The target was a bacterial GNAT family N-acetyltransferase.

Target sequence: MNPSIRTARLSDIPAIMALRLNVRENRLQDPGRITQACYLSYLTGRRRTWVAEDETQLLGFVCSDRDDARIWALFIAPESEGKGIGKALLQQAVDWLHAGGCHKLQLSTEPGTRAEGFYRHLGWQSLGLTEEGEVGFLLTSPSD

Starting nanobody (VHH) binder, numbered sequentially along the chain: EVQLVESGGGLVQAGGSLRLSCVASGITGDDYLLAWYRQPPGNERDWVATIYREYIDYADSVKGRFTVSRDNAKNTLYLQMNSLEPEDTATYYCWDVENQIWGQGTLVTVSS

Backbone model:
């Protein structure tokens, strides 16, 4: 089992940004310095980022936010899809949000994407379209 | 190898001020993301402030009272704490995100 999950470091941000630009769904409209600043804000404080990696490359990452009880980003390298990495990263973020007292977790994603199906399969409840045109999802855990 | 050493803690009355220092050996320039955390007695460490180049962020509980800064020539991170309250009593730590290294901490006690 080569993939491992750990907290992100400053030096991971270039690879995180490159991975985010390489996905074909949920594409960024304006990559740049503002995007780097967003990822920096997810390294400390009430936000946290984890990466999945093997010996040679970044395979995926997840960013979460305890102030909003939110998974802000979850992305997997295209060549690493379908191997359970997304579920493992999501569980890491869910566990961390729960440990911080967040019990009604939310996220959103583009409609009609594989990510939408992924969240439905894992039991997240669809909240319909947001005004921004994404599908909102909610996870409420009674066991916490 | 990065090492972080905090200093400047002490006993201060409510309403007072203190300036904490964190000397970072093995770090040069401003290309490191550094943070202040604090651990109140009997509690977990809480985030206080983060600085990386022009990026600066504060916990809501300290905004307007605390200011983080750095002096790259001295490899030193500062935390200026004003209008101190008894709830600010804690051991204050600096933390280097890249190397996942904490300092030893410096105790601040705010008495009323």

All structures and binding outcomes here came from computational predictions of the complex, not from measurements.

## Mutant 1: Asp31Asn and Tyr52His

For the Asp31Asn and Tyr52His double mutant, the predicted interface with the target was better, making it the current lead. In CDR1, binder residue 31 only grazed target Leu10, with or without its charge. In CDR2, Tyr52 had rested against target Leu10 and Leu40, whereas the smaller histidine kept only Leu10. These contacts did not explain the gain, and neither mutation could be credited alone.

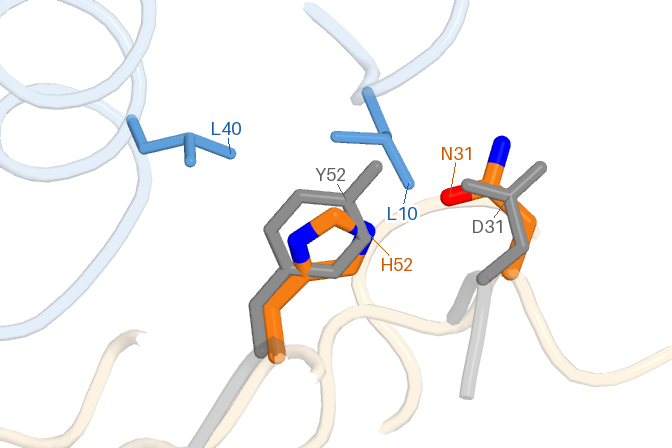
Asp31Asn and Tyr52His near target Leu10 and Leu40, with old side chains in gray, new ones in orange and target residues in blue. These views use one predicted model apiece and draw its polar contacts as dashes; the text counts only contacts that most of the models share.

## Mutant 2: Tyr55Phe

With Tyr55Phe, binding was expected to be far weaker than the current lead's. The CDR2 tyrosine had lain against target Leu40 and Ser41, but the mutant could not be placed reliably on the target. Only a hydroxyl was removed, and it had shown no hydrogen bond to the target, so the loss went unexplained.

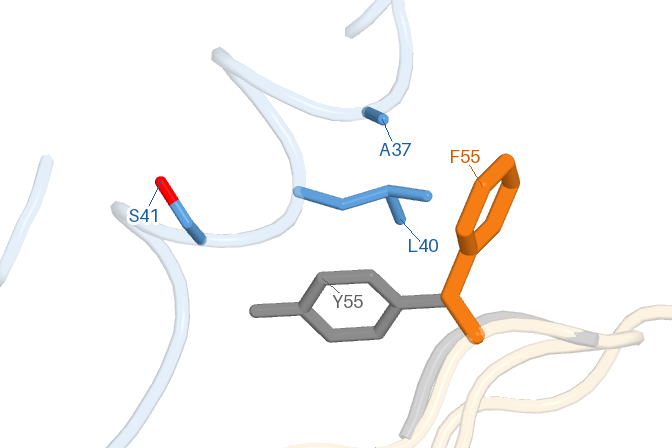
Tyr55Phe laid onto the earlier design's pose, with target Ala37, Leu40 and Ser41.

## Mutant 3: Leu33Ile

Computationally, the binder carrying Leu33Ile bound less favorably than the current lead. In CDR1, Leu33 had spanned a hydrophobic patch of target Leu10, Leu40 and Leu43, while isoleucine reached only Leu10. Binder His52 also lost its packing with target Leu10, as did binder Tyr55 with target Leu40 and Ser41.

New contacts did not compensate: binder Val97 met target Arg9, and binder Gln100 hydrogen-bonded to the target's Ala8 backbone. Isoleucine branches closer to the backbone than leucine, a shape that probably fitted the patch less well.

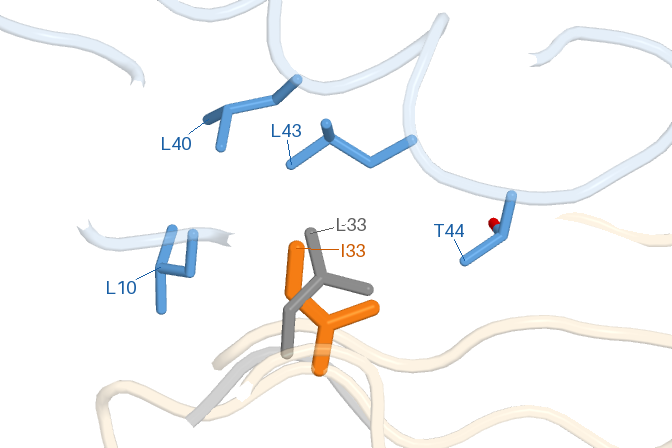
Leu33Ile with target Leu10, Leu40, Leu43 and Thr44.

## Mutant 4: Leu33Arg and Tyr55Trp

Introducing Leu33Arg and Tyr55Trp brought a steep decline in predicted binding. No dependable pose emerged to compare with the old packing of binder Leu33 on the target's leucine patch and binder Tyr55 on target Leu40 and Ser41. Burying a charge among leucines is generally costly, and tryptophan adds bulk, so either mutation or both could have been responsible.

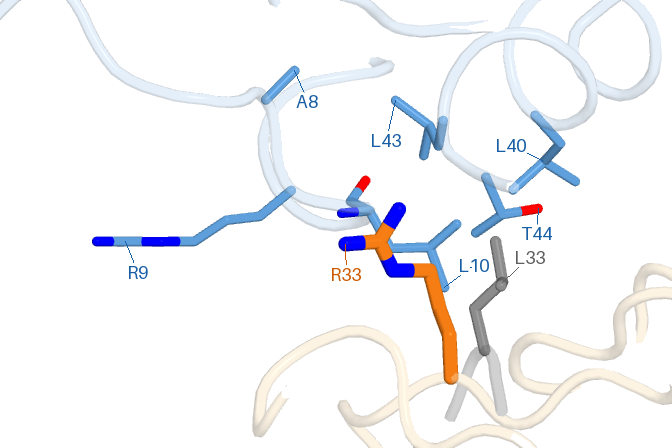
Leu33Arg with target Ala8, Arg9, Leu10, Leu40, Leu43 and Thr44.

## Mutant 5: Gln100Glu

For the Gln100Glu mutant, the modelled interface was about as good as before, and the current lead kept glutamine. This CDR3 residue had skimmed target Thr7, Ala8 and Arg9, while glutamate formed a hydrogen bond to Thr7. A peripheral hydrogen bond may merely replace one with water, which could explain the lack of benefit.

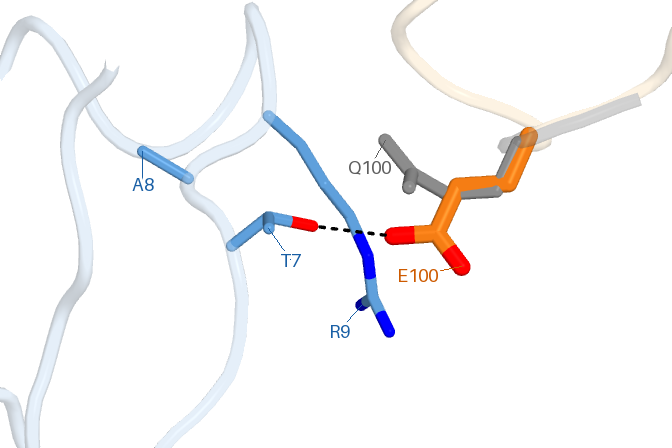
Gln100Glu beside target Thr7, Ala8 and Arg9.

## Mutant 6: Val97Ile

With Val97Ile, expected binding was weaker than the current lead's. In CDR3, valine had contacted target Leu43, whereas isoleucine met target Thr44 instead. Packing was also lost between binder Leu33 and target Leu43, and between binder Thr50 and target Thr44. The larger branched side chain may have crowded its neighbors.

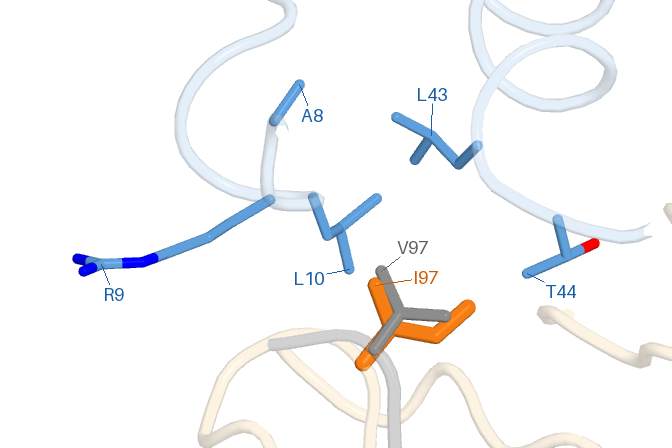
Val97Ile with target Ala8, Arg9, Leu10, Leu43 and Thr44.

## Mutant 7: Leu33Met

In the computation, the binder carrying Leu33Met bound more favorably than the current lead, and it took over that role. Methionine covered target Leu10, Leu40 and Leu43, just as leucine had. Since the partners were unchanged, the gain plausibly came from fit: an unbranched, flexible side chain can adapt to an uneven hydrophobic surface.

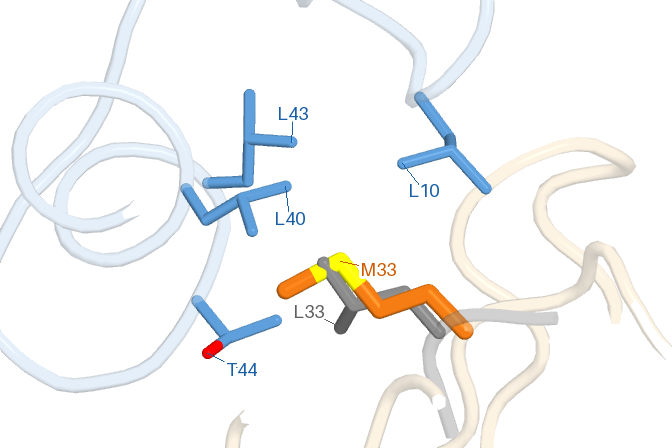
Leu33Met with target Leu10, Leu40, Leu43 and Thr44.

## Mutant 8: Tyr55Phe

Introducing Tyr55Phe into the lead that now carried Met33 gave a large drop in predicted binding. Tyrosine had packed against target Leu40 and Ser41, but phenylalanine only brushed target Thr35. This suggested a shifted pose, although the contacts did not reveal why losing the hydroxyl would cause one.

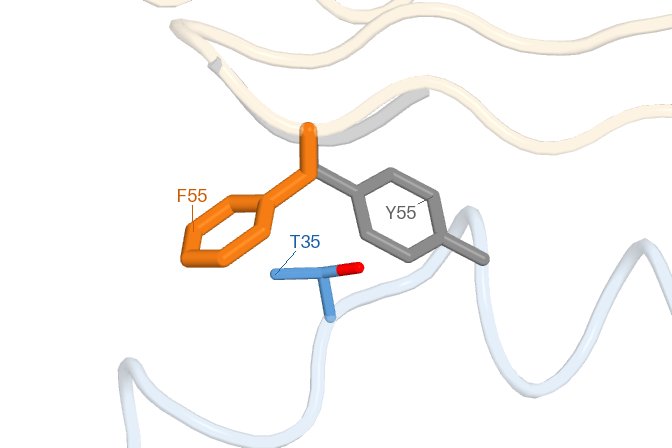
Tyr55Phe near target Thr35, with the old binder laid onto the new pose.

## Mutant 9: His52Met

For the His52Met mutant, the computed interface was worse, so histidine stayed. In the current lead, binder His52 lay against target Leu10 and Leu40, and methionine kept the same partners. The contacts alone gave no reason for the decline, though a compact, rigid ring may have suited this spot better than a flexible chain.

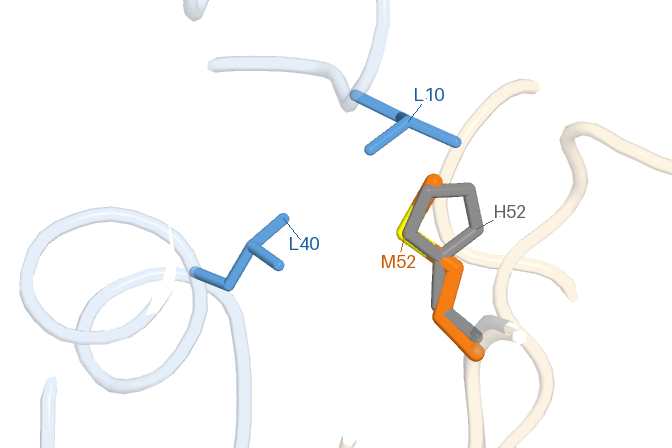
His52Met beside target Leu10 and Leu40.

## Mutant 10: Tyr32Thr and Glu98Val

With Tyr32Thr and Glu98Val together, binding was expected to be much weaker than the current lead's, and the binder's placement became uncertain. In CDR1, Tyr32 had scarcely reached target Leu10. In CDR3, Glu98 had packed against target Arg9 and Ser11 while hydrogen-bonding to the Ser11 side chain and the backbone of Leu10 and Ser11. Losing that network seemed the likelier cause, but this mutant could not separate the two mutations.

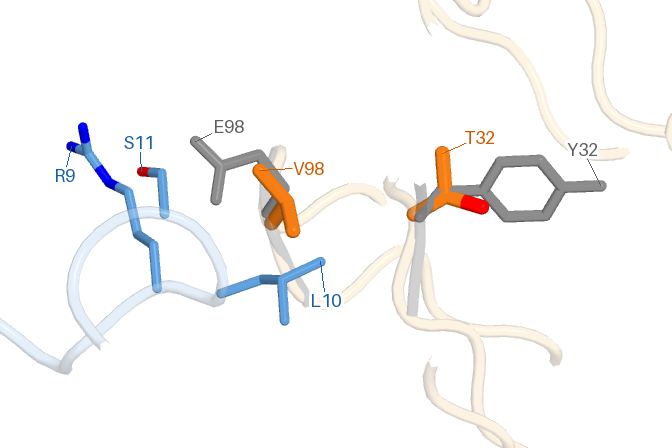
Tyr32Thr and Glu98Val laid onto the earlier design's pose, with target Arg9, Leu10 and Ser11.

## Mutant 11: Val97Gln

Computationally, the Val97Gln binder compared favorably with the current lead and replaced it. Glutamine retained valine's contact with target Leu43, added packing against target Arg9, and hydrogen-bonded to the target backbone at Ala8 and Leu10. Its amide can both donate and accept hydrogen bonds, which suits an exposed stretch of backbone.

These gains apparently outweighed the losses nearby. Binder Met33 traded target Leu10 for Thr44, and binder Tyr37 lost its hydrogen bond to the backbone of target Gly45.

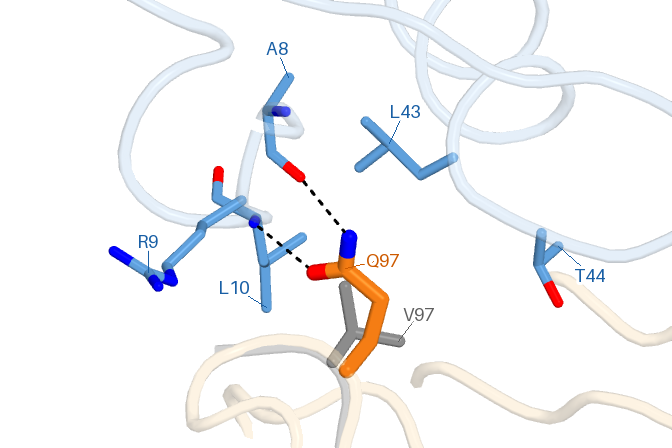
Val97Gln with target Ala8, Arg9, Leu10, Leu43 and Thr44.

## Mutant 12: Tyr32Phe

Introducing Tyr32Phe produced no real shift in predicted binding, and the mutation was not kept. Both rings made only glancing contact with target Leu10, so the hydroxyl seemed to contribute little.

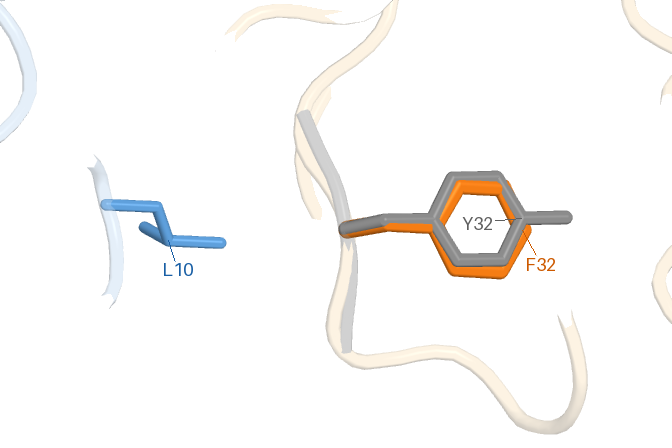
Tyr32Phe near target Leu10.

## Mutant 13: Glu98Val

For the Glu98Val single mutant, the predicted interface was far worse than the current lead's. Valine leaned on target Leu10, but glutamate's hydrogen bonds to target Leu10 and Ser11 were gone, as was its packing with Arg9 and Ser11. A carboxylate can accept hydrogen bonds from a serine hydroxyl and from backbone NH groups at the start of a helix, a likely role here that valine could not fill. This mutation thus caused a large loss even without Tyr32Thr.

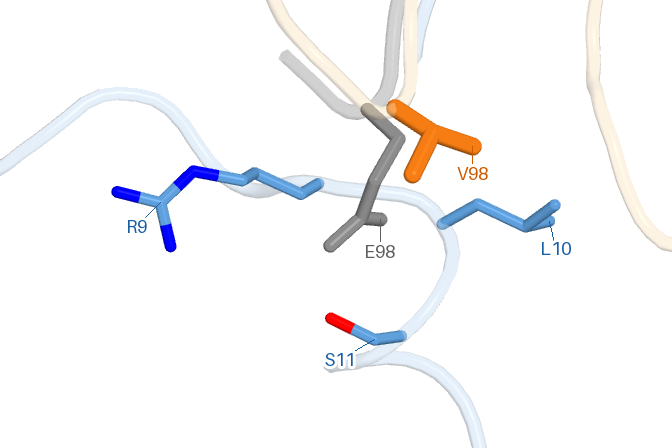
Glu98Val with target Arg9, Leu10 and Ser11.

## Mutant 14: Gln97Ser

With Gln97Ser, expected binding fell below the current lead's. Serine kept the hydrogen bond to the target's Leu10 backbone but lost the one to Ala8, along with packing against target Arg9 and Leu43. Binder Glu98 also lost its bond to the target's Leu10 backbone.

Binder Gln100 picked up a hydrogen bond to the target's Ala8 backbone, and binder Tyr55 and Trp95 met target Leu40 and Thr44, respectively, without making up the difference. Serine was polar but probably too short to replace glutamine.

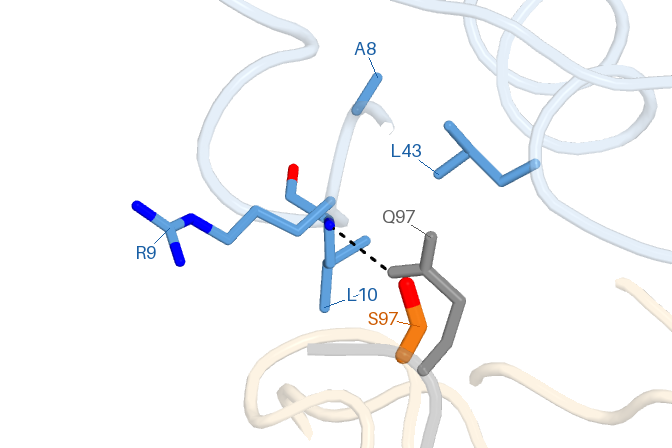
Gln97Ser with target Ala8, Arg9, Leu10 and Leu43.

## Mutant 15: Tyr32Leu

As modelled, the binder carrying Tyr32Leu bound comparably to the current lead, which stayed unchanged. Leucine, like tyrosine, hardly reached target Leu10, and new packing between binder Tyr55 and target Leu40 brought no evident benefit. Binder position 32 apparently did not need an aromatic ring.

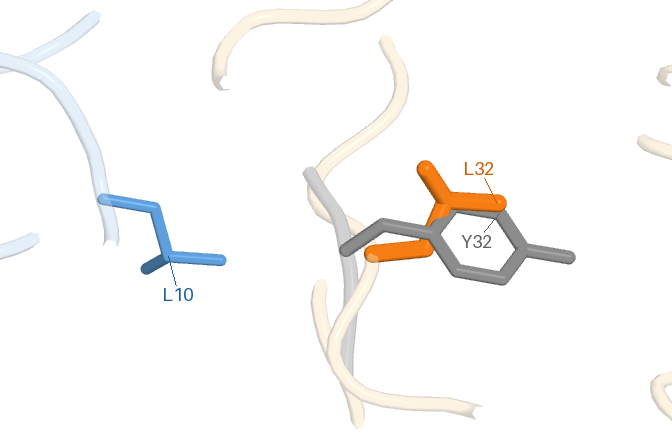
Tyr32Leu near target Leu10.

## Mutant 16: Tyr55Ala

Introducing Tyr55Ala left predicted binding about the same, so the current lead kept tyrosine. Alanine gave up the packing against target Ser41 and found no consistent partner, while binder Met33 regained target Leu10. Neither the ring nor its hydroxyl therefore appeared essential, and the large penalty for phenylalanine remained unexplained.

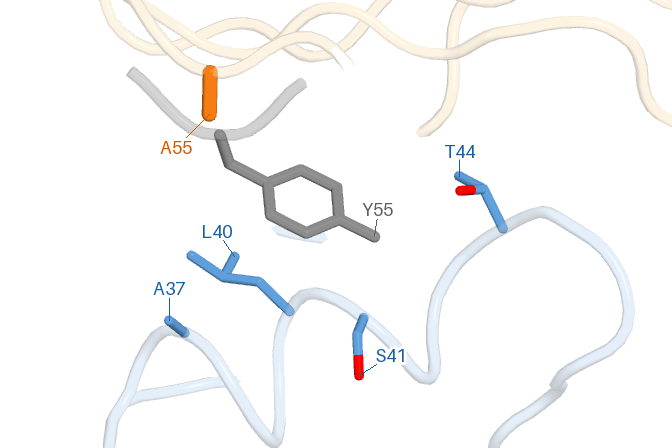
Tyr55Ala with target Ala37, Leu40, Ser41 and Thr44.

## The resulting design

The best design was mutant 11, which carried Asp31Asn, Leu33Met, Tyr52His and Val97Gln. Its interface was modelled with confidence, and its predicted binding was far better than the starting nanobody's.

Final sequence: EVQLVESGGGLVQAGGSLRLSCVASGITGDNYMLAWYRQPPGNERDWVATIHREYIDYADSVKGRFTVSRDNAKNTLYLQMNSLEPEDTATYYCWDQENQIWGQGTLVTVSS

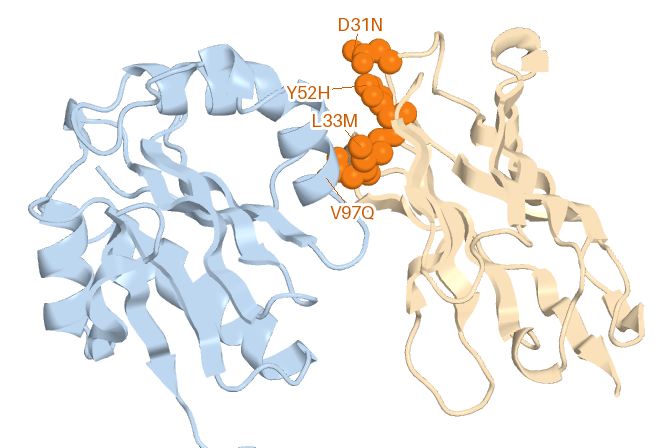
The final complex, with the target in pale blue, the binder in pale orange and side chains that differ from the start as orange spheres.

The predictions favored a binder that combined hydrogen bonds to target Ala8 through Ser11 with coverage of target Leu10, Leu40 and Leu43. On the binder, the polar work called for a carboxylate at Glu98 and a long amide side chain at Gln97. The leucine patch was best served by flexible, hydrophobic Met33 and the ring of His52, although histidine's advantage over tyrosine was never isolated. Binder Trp47 against target Gly45 and binder Thr50 hydrogen-bonded to target Thr44 also belonged to the interface, but were never varied.

The predictions argued against valine at binder position 98, isoleucine or serine at 97, isoleucine at 33, methionine at 52 and phenylalanine at 55, as well as Arg33 paired with Trp55. They were largely indifferent to phenylalanine or leucine at 32, alanine at 55 and glutamate at 100. Overall, they rewarded side chains with the shape to fit the target's leucines and the reach to hydrogen-bond with its exposed backbone.